# Fitting a minibinder to a DUF72 protein from Fodinibius

This site on a DUF72 domain-containing protein from Fodinibius posed a mixed chemical problem. Its tyrosines offered both flat rings to cover and hydroxyls to pair, while lysines and arginines put positive charge close beside them. A 79-residue helical minibinder had to accommodate both kinds of surface. Every structure and binding outcome described here was computed rather than measured.

Target sequence: MSDLFIGTSGWSYKGWGNFYPKDIPQKDYLKYYIRHFNSVEVNATYYNLPTEKAVRNWKETADDKFHFSVKGHRRITHYNKMKDIDDPLNQYLSRIRRLGESLKTIFWQFPPNFKKNAERLDSFLEKLPEDQQFAFEFRHTSWLDEEVYNLLSDKNAAIVWHSSGKFPNDCTPTADFIYIRFHGLTGYRYNYKKSDLEPWAEIIQKQLEEGQDAQIYFNNPGGNAIESAQMMRNLLS

Starting binder sequence: MESLLRAFAEDLRAIKEEAEDDEEELADWVMDDFAQAVQAYVIEGDVDSKEYRRFVRRMQRILERLGISAEEFRAVVLN

In the starting model, binder helices 1 and 2 met around target Tyr47. Helix 2 ran on toward target Trp11, and helix 4 lay near target Tyr188. Each mutant was compared with the baseline, meaning the best design so far. All replacements were in the binder.

## Helix 1 and the far end of helix 2

Leu4→Phe, Asp46→Gln and Asp48→Glu together were a probable severe impairment to binding. The mutant could not be placed reliably on the target. In the baseline, binder Leu4 rested on target Tyr47, and Asp46, in the loop after helix 2, lay against target Gln26 and Lys27, hydrogen bonding to the Gln26 backbone. Binder Asp48 had no consistent partner. Added bulk or lost charge may have mattered.

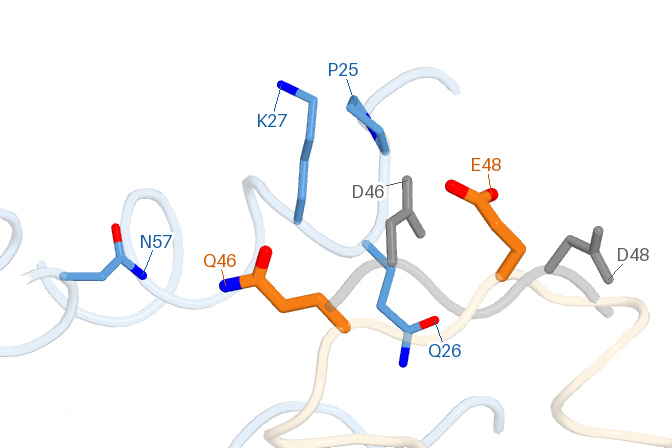
Asp46→Gln and Asp48→Glu near target Gln26 and Lys27, with old side chains gray, new ones orange and target residues blue. The close-ups each come from a single predicted structure, whose polar contacts are dashed; some don't hold up in repeat predictions, and the text doesn't count them.

The mutant with Asp11→Tyr, Ala40→Lys and Leu78→Pro looked, in prediction, like a far worse binder than the baseline. No dependable complex emerged. Binder Asp11 had hydrogen bonded to target Tyr47 and Tyr79 and formed a salt bridge with Arg74. Binder Ala40 had sat on target Tyr47, and Leu78 on target Tyr13, Pro221 and Gly222. The larger side chains could have crowded the site, and proline could have disturbed helix 4.

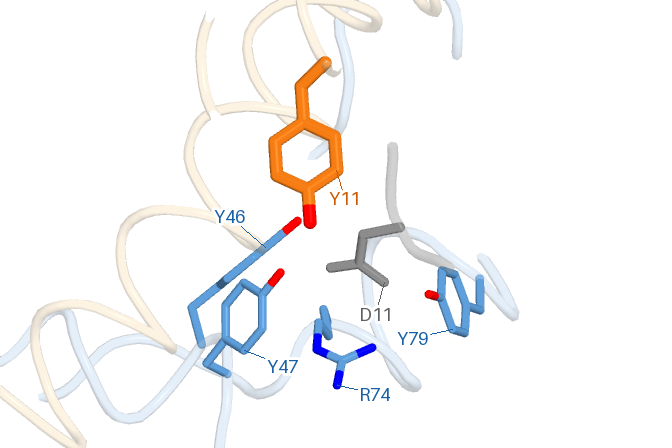
Asp11→Tyr, laid onto the baseline pose, beside target Tyr46, Tyr47, Arg74 and Tyr79.

With Leu4→Trp, Glu44→Ile and Val47→Asn introduced, the prediction was much looser binding. The binder's position was again uncertain. Isoleucine could not supply the side-chain hydrogen bonding that Glu44, at the end of helix 2, had offered target Thr51, and tryptophan put a bulky ring where leucine had met target Tyr47. Binder Val47 had only grazed target Lys14 and Gln26.

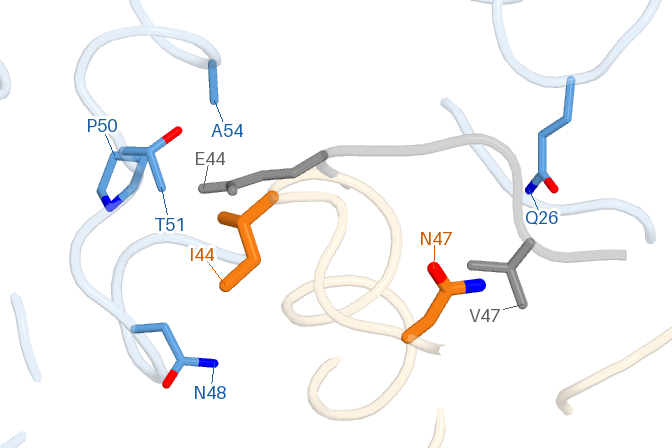
Glu44→Ile and Val47→Asn near target Gln26, Pro50, Thr51 and Ala54.

Leu4→Tyr, Ile43→Val and Gly45→Pro probably made a far worse binder. Binder Ile43 had filled a hydrophobic patch formed by target Trp11, Ala44 and Trp58, whereas the shorter valine reached only Trp11. The new tyrosine traded target Tyr47 for a hydrogen bond to Asn48, and the loop proline made no lasting contact. Binder Asp32 also lost its salt bridge to target Arg139, suggesting that the disturbance spread along helix 2.

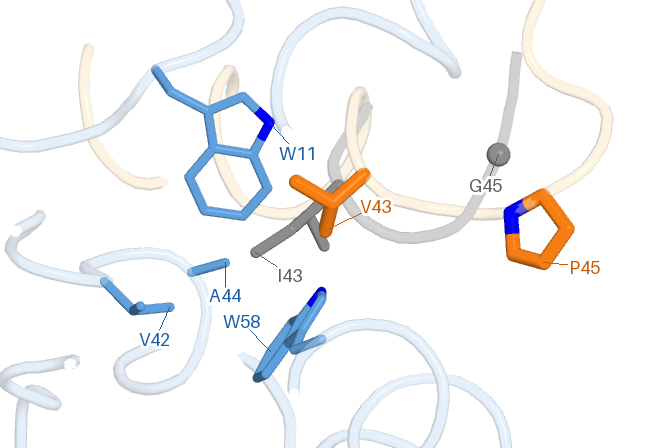
Ile43→Val and Gly45→Pro, with target Trp11, Val42, Ala44 and Trp58.

## The middle of helix 2 and its neighbours

In the calculations, Leu4→Ile with Asp32→Met appeared to compromise binding. Binder Asp32 had paired with target Arg139 and hydrogen bonded to Tyr188. Methionine lay against Tyr188 but made neither polar interaction, while isoleucine only brushed target Tyr47 and Asn48. The missing carboxylate was a plausible cause, although the two effects could not be separated.

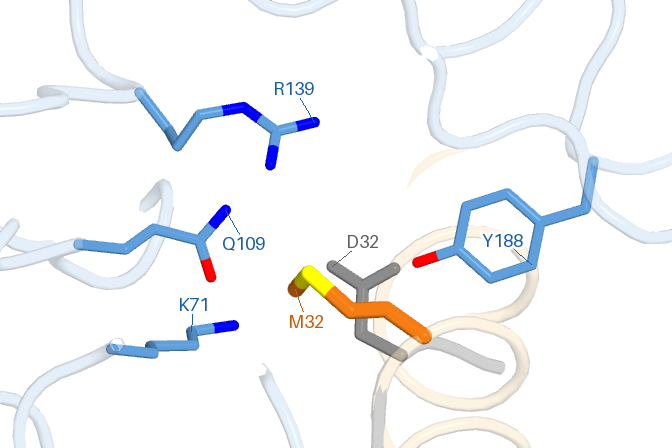
Asp32→Met among target Lys71, Gln109, Arg139 and Tyr188.

The predicted effect of Leu4→Ala, Gln39→Ile and Asn79→Phe on binding was a large reduction. The model settled on no trustworthy arrangement. Binder Gln39 had lain between target Tyr13 and Ala44 and hydrogen bonded to the Ser12 backbone, which an isoleucine side chain could not do. Alanine offered target Tyr47 less surface than leucine, and binder Asn79 had scarcely reached target Lys14.

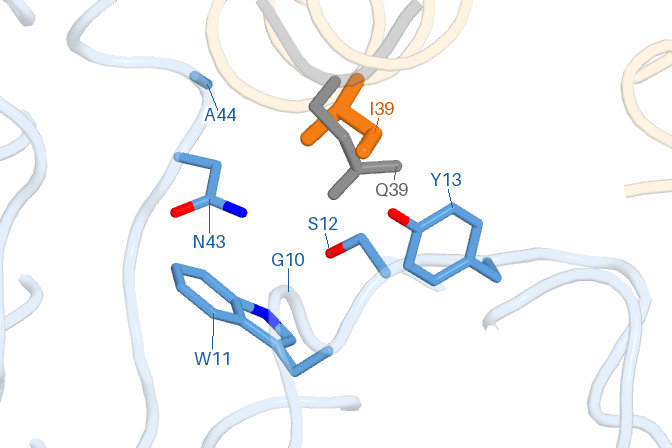
Gln39→Ile near target Ser12, Tyr13, Asn43 and Ala44.

Gln39→Val with Val76→Ile was a probable major impairment. Valine kept the packing on target Tyr13 and Ala44 but lacked the hydrogen bond to Ser12. On helix 4, isoleucine contacted target Pro221 and Gly222 instead of Tyr188, and the salt bridge from binder Asp32 to target Arg139 disappeared. Alongside the previous mutant, this suggested that position 39 needed a polar tip to satisfy the target's backbone.

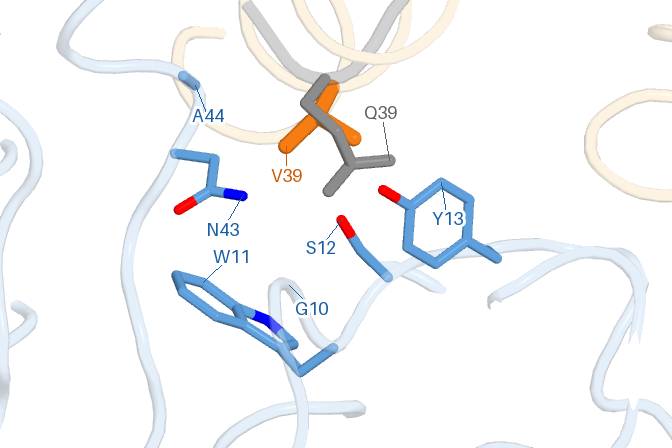
Gln39→Val beside target Trp11, Ser12, Tyr13 and Ala44.

The Glu10→Tyr, Ala37→Arg and Glu44→Lys mutant looked like a much poorer binder in the modelling. It had no well-defined bound position. Binder Ala37 had sat directly on target Tyr47, perhaps leaving little room for arginine. Binder Glu44 had engaged target Thr51, and Glu10 had only skimmed target Tyr79. All three replacements also made the binder more positive, a likely handicap at a site bearing basic residues.

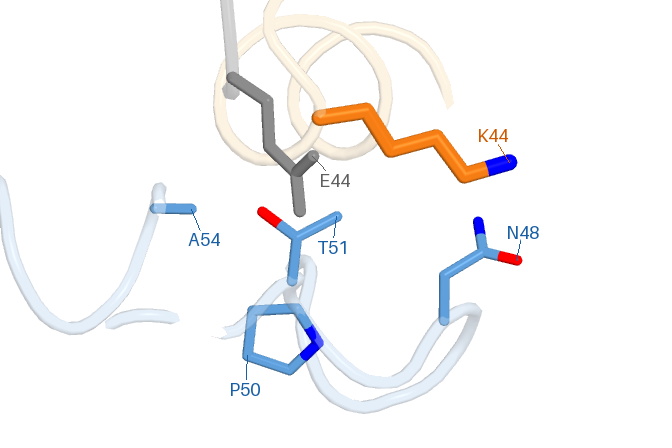
Glu44→Lys near target Asn48, Pro50, Thr51 and Ala54.

## The edges of the interface

When Phe8→Trp and Glu18→Lys were introduced, much weaker binding was predicted. Tryptophan stayed on target Tyr47, as phenylalanine had. At the end of helix 1, however, Glu18 had formed a salt bridge with target Lys81, and the replacement set two positive charges close together. Repulsion was the natural inference, though binder Glu44 also lost its hold on target Thr51 and the tryptophan may have contributed.

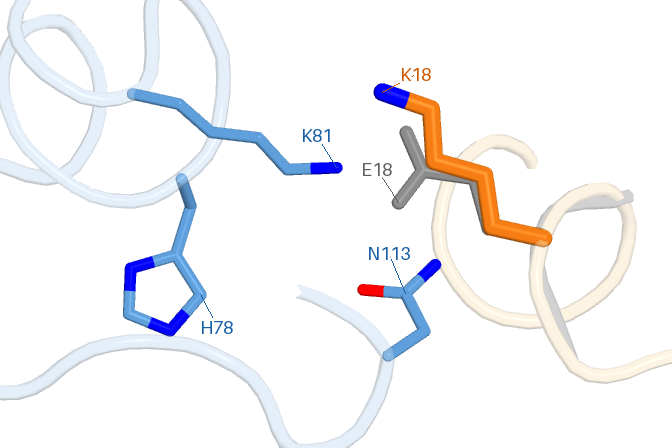
Glu18→Lys beside target His78, Lys81 and Asn113.

Ala37→Lys with Asp46→Glu probably gave a far worse binder. No reliable docking was found. As with arginine, a long cation took the place of the methyl group against target Tyr47. Glutamate preserved the charge at position 46 but lengthened the side chain that had fitted against target Gln26 and Lys27. Crowding at position 37 seemed the likelier explanation.

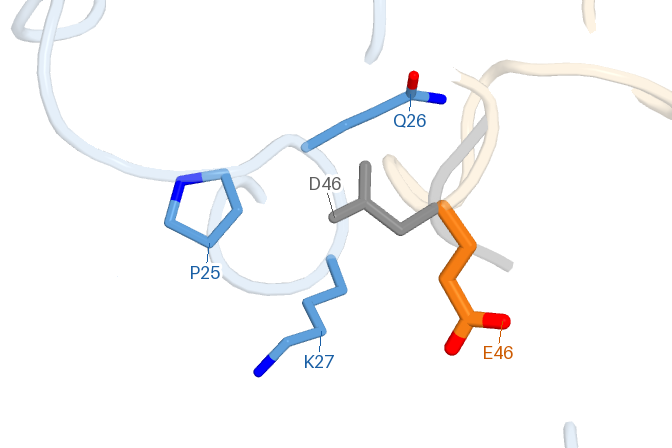
Asp46→Glu, laid onto the baseline pose, beside target Pro25, Gln26 and Lys27.

According to the predictions, Glu24→Gln, Tyr52→Lys and Val76→Pro badly compromised binding. Glutamine gave up the salt bridge to target Lys166. On helix 3, lysine hardly reached target Lys14, against which the tyrosine ring had rested, and proline on helix 4 lost target Tyr188. The binder shifted, and its Gln39 and Ile43 came away from target Ala44, suggesting that these outer contacts helped to seat helix 2.

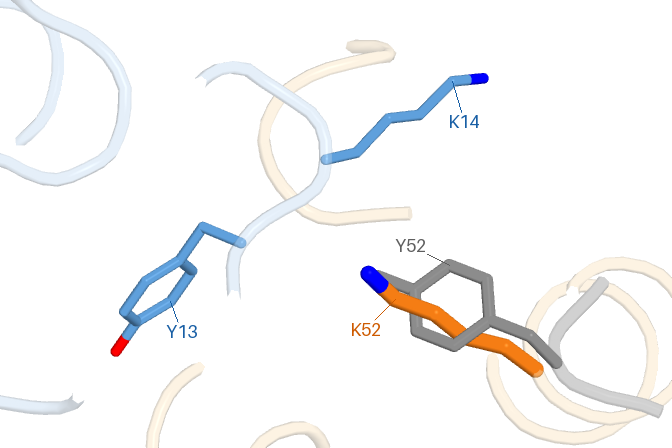
Tyr52→Lys near target Tyr13 and Lys14.

The computed effect of Glu10→Leu, Gly45→Ile and Val77→Ile was a steep reduction in binding. The complex could not be modelled with confidence. The original residues had only glancing contacts, with target Tyr79, Gln26 and Lys14 respectively, so the contacts did not explain the result. The loop may have needed glycine's flexibility, which would also fit the earlier proline mutant.

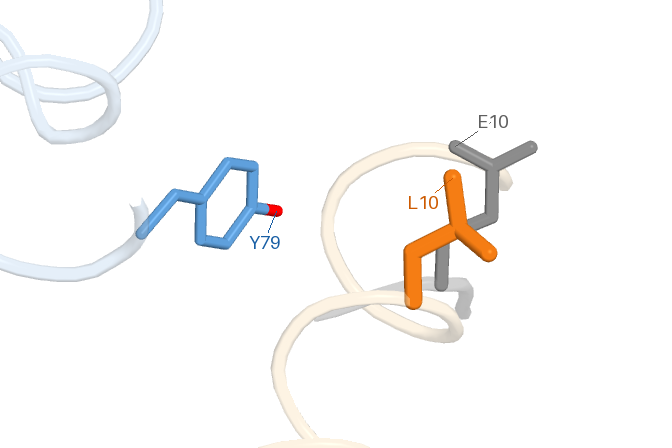
Glu10→Leu beside target Tyr79.

## The face along target Tyr46, Tyr47 and Tyr188

Ala27→Glu with Asp33→Ser was a probable improvement, and both were carried into a new baseline. Binder Asp33 had hydrogen bonded to target Tyr46 and Tyr47. Serine kept hydrogen bonding to Tyr47, including through the backbone. Binder Asp11 now packed on both rings, though it lost its salt bridge to target Arg74. A small, neutral hydroxyl may have suited this aromatic recess better than a carboxylate. Position 27 made no steady contact with either side chain, but the added negative charge could have helped.

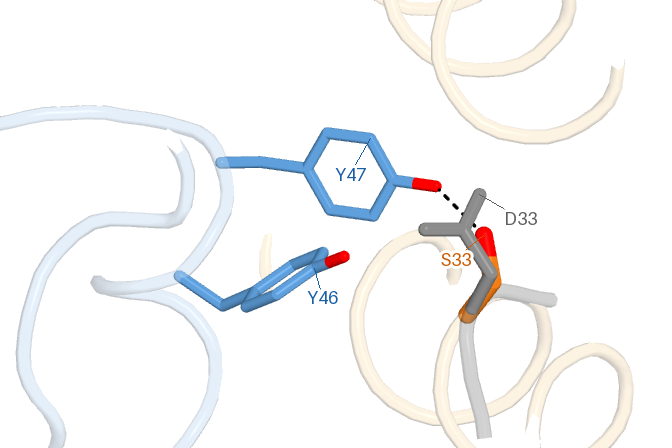
Asp33→Ser against target Tyr46 and Tyr47.

The Ala7→Asp, Ala35→Phe and Gln39→Glu mutant looked like a better binder in prediction, and it became the baseline. Aspartate stayed against target Tyr47 and added a salt bridge to Arg74. Where alanine had only grazed target Tyr13 and Tyr188, phenylalanine packed on Tyr188 and Pro221, with a backbone hydrogen bond to Tyr13. Glutamate hydrogen bonded to the backbone of target Asn43 and Ala44, whereas glutamine had used Trp11 and Ser12. Each was a plausible gain, but none was tested alone.

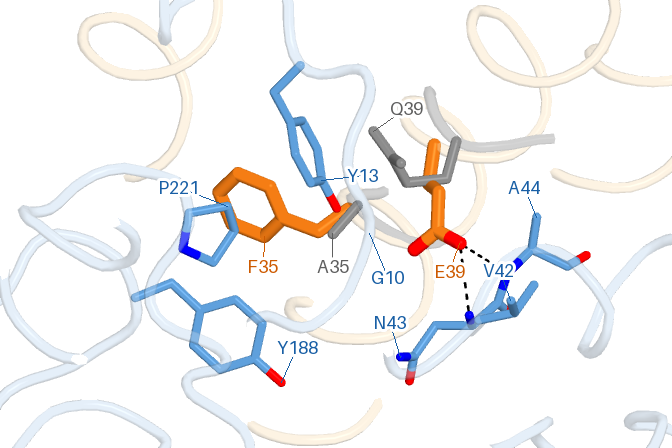
Gln39→Glu and Ala35→Phe, with target Tyr13, Asn43, Ala44, Tyr188 and Pro221.

With Ser3→Arg, Asp32→Glu and Ala75→Arg, binding was predicted to hold about steady, and the baseline was kept. The longer glutamate formed salt bridges with target Lys71 as well as Arg139, but packed on Tyr188 without aspartate's hydrogen bond. Binder Arg3 found no stable partner. Binder Arg75 came close to the like charge of target Arg189, which also gained a salt bridge from binder Glu72.

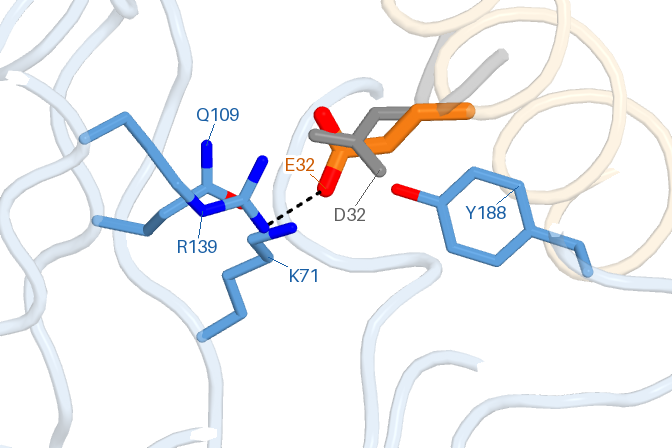
Asp32→Glu among target Lys71, Gln109, Arg139 and Tyr188.

Ser33→Met, Ala37→Asn and Tyr52→Gln probably made a much worse binder. Methionine packed on target Tyr46 and kept the backbone hydrogen bond to Tyr47, but lacked serine's hydroxyl. Asparagine still touched Tyr47, and glutamine left target Lys14 to hydrogen bond with Gln26. Binder Asp11 lost its packing on target Tyr47 while regaining Arg74. The larger residues at 33 and 37 may have spoiled the fit around the tyrosines.

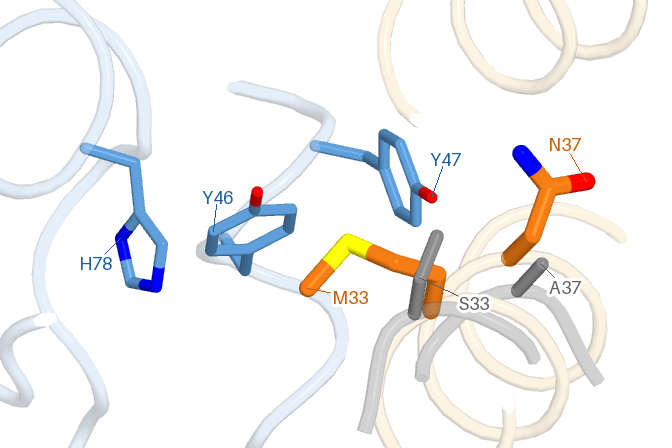
Ser33→Met and Ala37→Asn beside target Tyr46, Tyr47 and His78.

In the models, Asp7→Asn, Ser33→Asn and Gln36→Phe appeared to compromise binding severely. At position 7, the salt bridge to target Arg74 gave way to hydrogen bonds with Arg74 and Asn48. Binder Asn33 kept its hydrogen bonding to target Tyr47. Phenylalanine packed on target Asn43, Tyr46 and Tyr47 as Gln36 had, but could not hydrogen bond to Lys71. Weaker pairing with these two basic residues was a reasonable explanation.

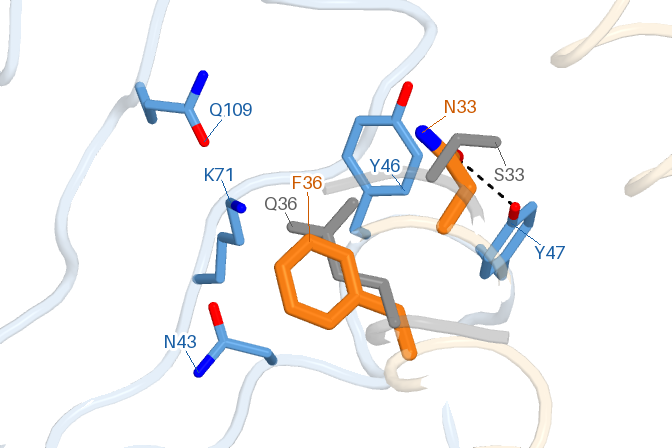
Gln36→Phe and Ser33→Asn among target Asn43, Tyr46, Tyr47 and Lys71.

The predicted effect of Ser3→Arg with Asp32→Glu was roughly neutral, so neither was carried forward. Glutamate again reached target Lys71 and Arg139, and the arginine again had no consistent contact. Binder Leu26 came away from target Pro112 and Asn113, perhaps offsetting the extra salt bridge. Since the same pair had fared similarly with Ala75→Arg, that replacement evidently made little difference.

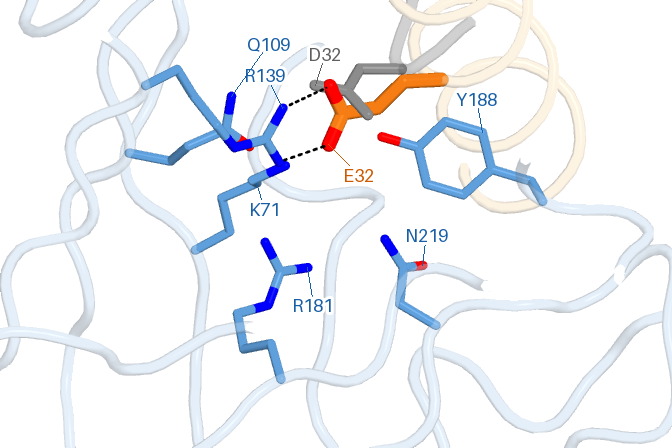
Asp32→Glu with target Lys71, Arg139, Arg181 and Tyr188.

## The assembled interface

The best design carried Ala7→Asp, Ala27→Glu, Asp33→Ser, Ala35→Phe and Gln39→Glu. It was predicted to bind far better than the starting design, with a confidently modelled interface.

Final binder sequence: MESLLRDFAEDLRAIKEEAEDDEEELEDWVMDSFFQAVEAYVIEGDVDSKEYRRFVRRMQRILERLGISAEEFRAVVLN

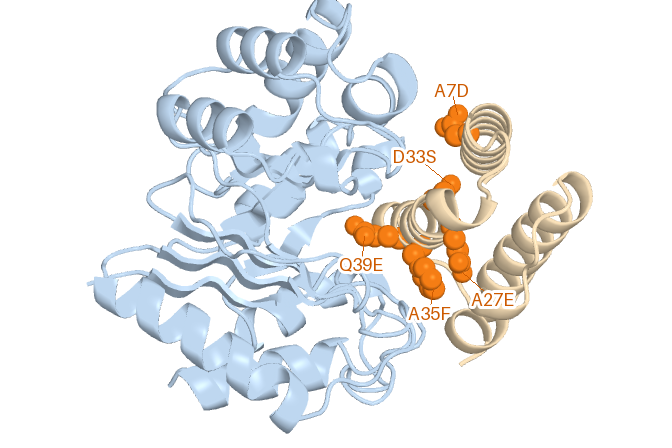
The whole final complex, with the target pale blue, the binder pale orange and side chains that differ from the start as orange spheres.

Because the replacements came in groups, preferences at single positions remained inferences. The predictions favored a close fit around target Tyr46 and Tyr47, with binder Leu4, a hydrogen-bonding Asp11, and small side chains at 33, 37 and 40. They favored hydrophobic cover from binder Trp29 on target His78, Pro111 and Pro112, Phe35 on target Tyr188 and Pro221, and Ile43 on target Trp11 and Trp58.

They also favored acids facing the target's cations: binder Asp7 at Arg74, Glu18 at Lys81, Asp28 at Lys166, and either aspartate or glutamate at 32 beside Arg139. Polar tips were preferred at binder 36, for target Lys71, and at 39, for the target's backbone. Binder Gly45, Asp46 and Tyr52 seemed best left alone.

The changes to avoid, on these predictions, were a positive charge facing target Lys81, larger residues at binder 37, nonpolar side chains at 32, 36 or 39, and prolines in helix 4 or the loop after helix 2.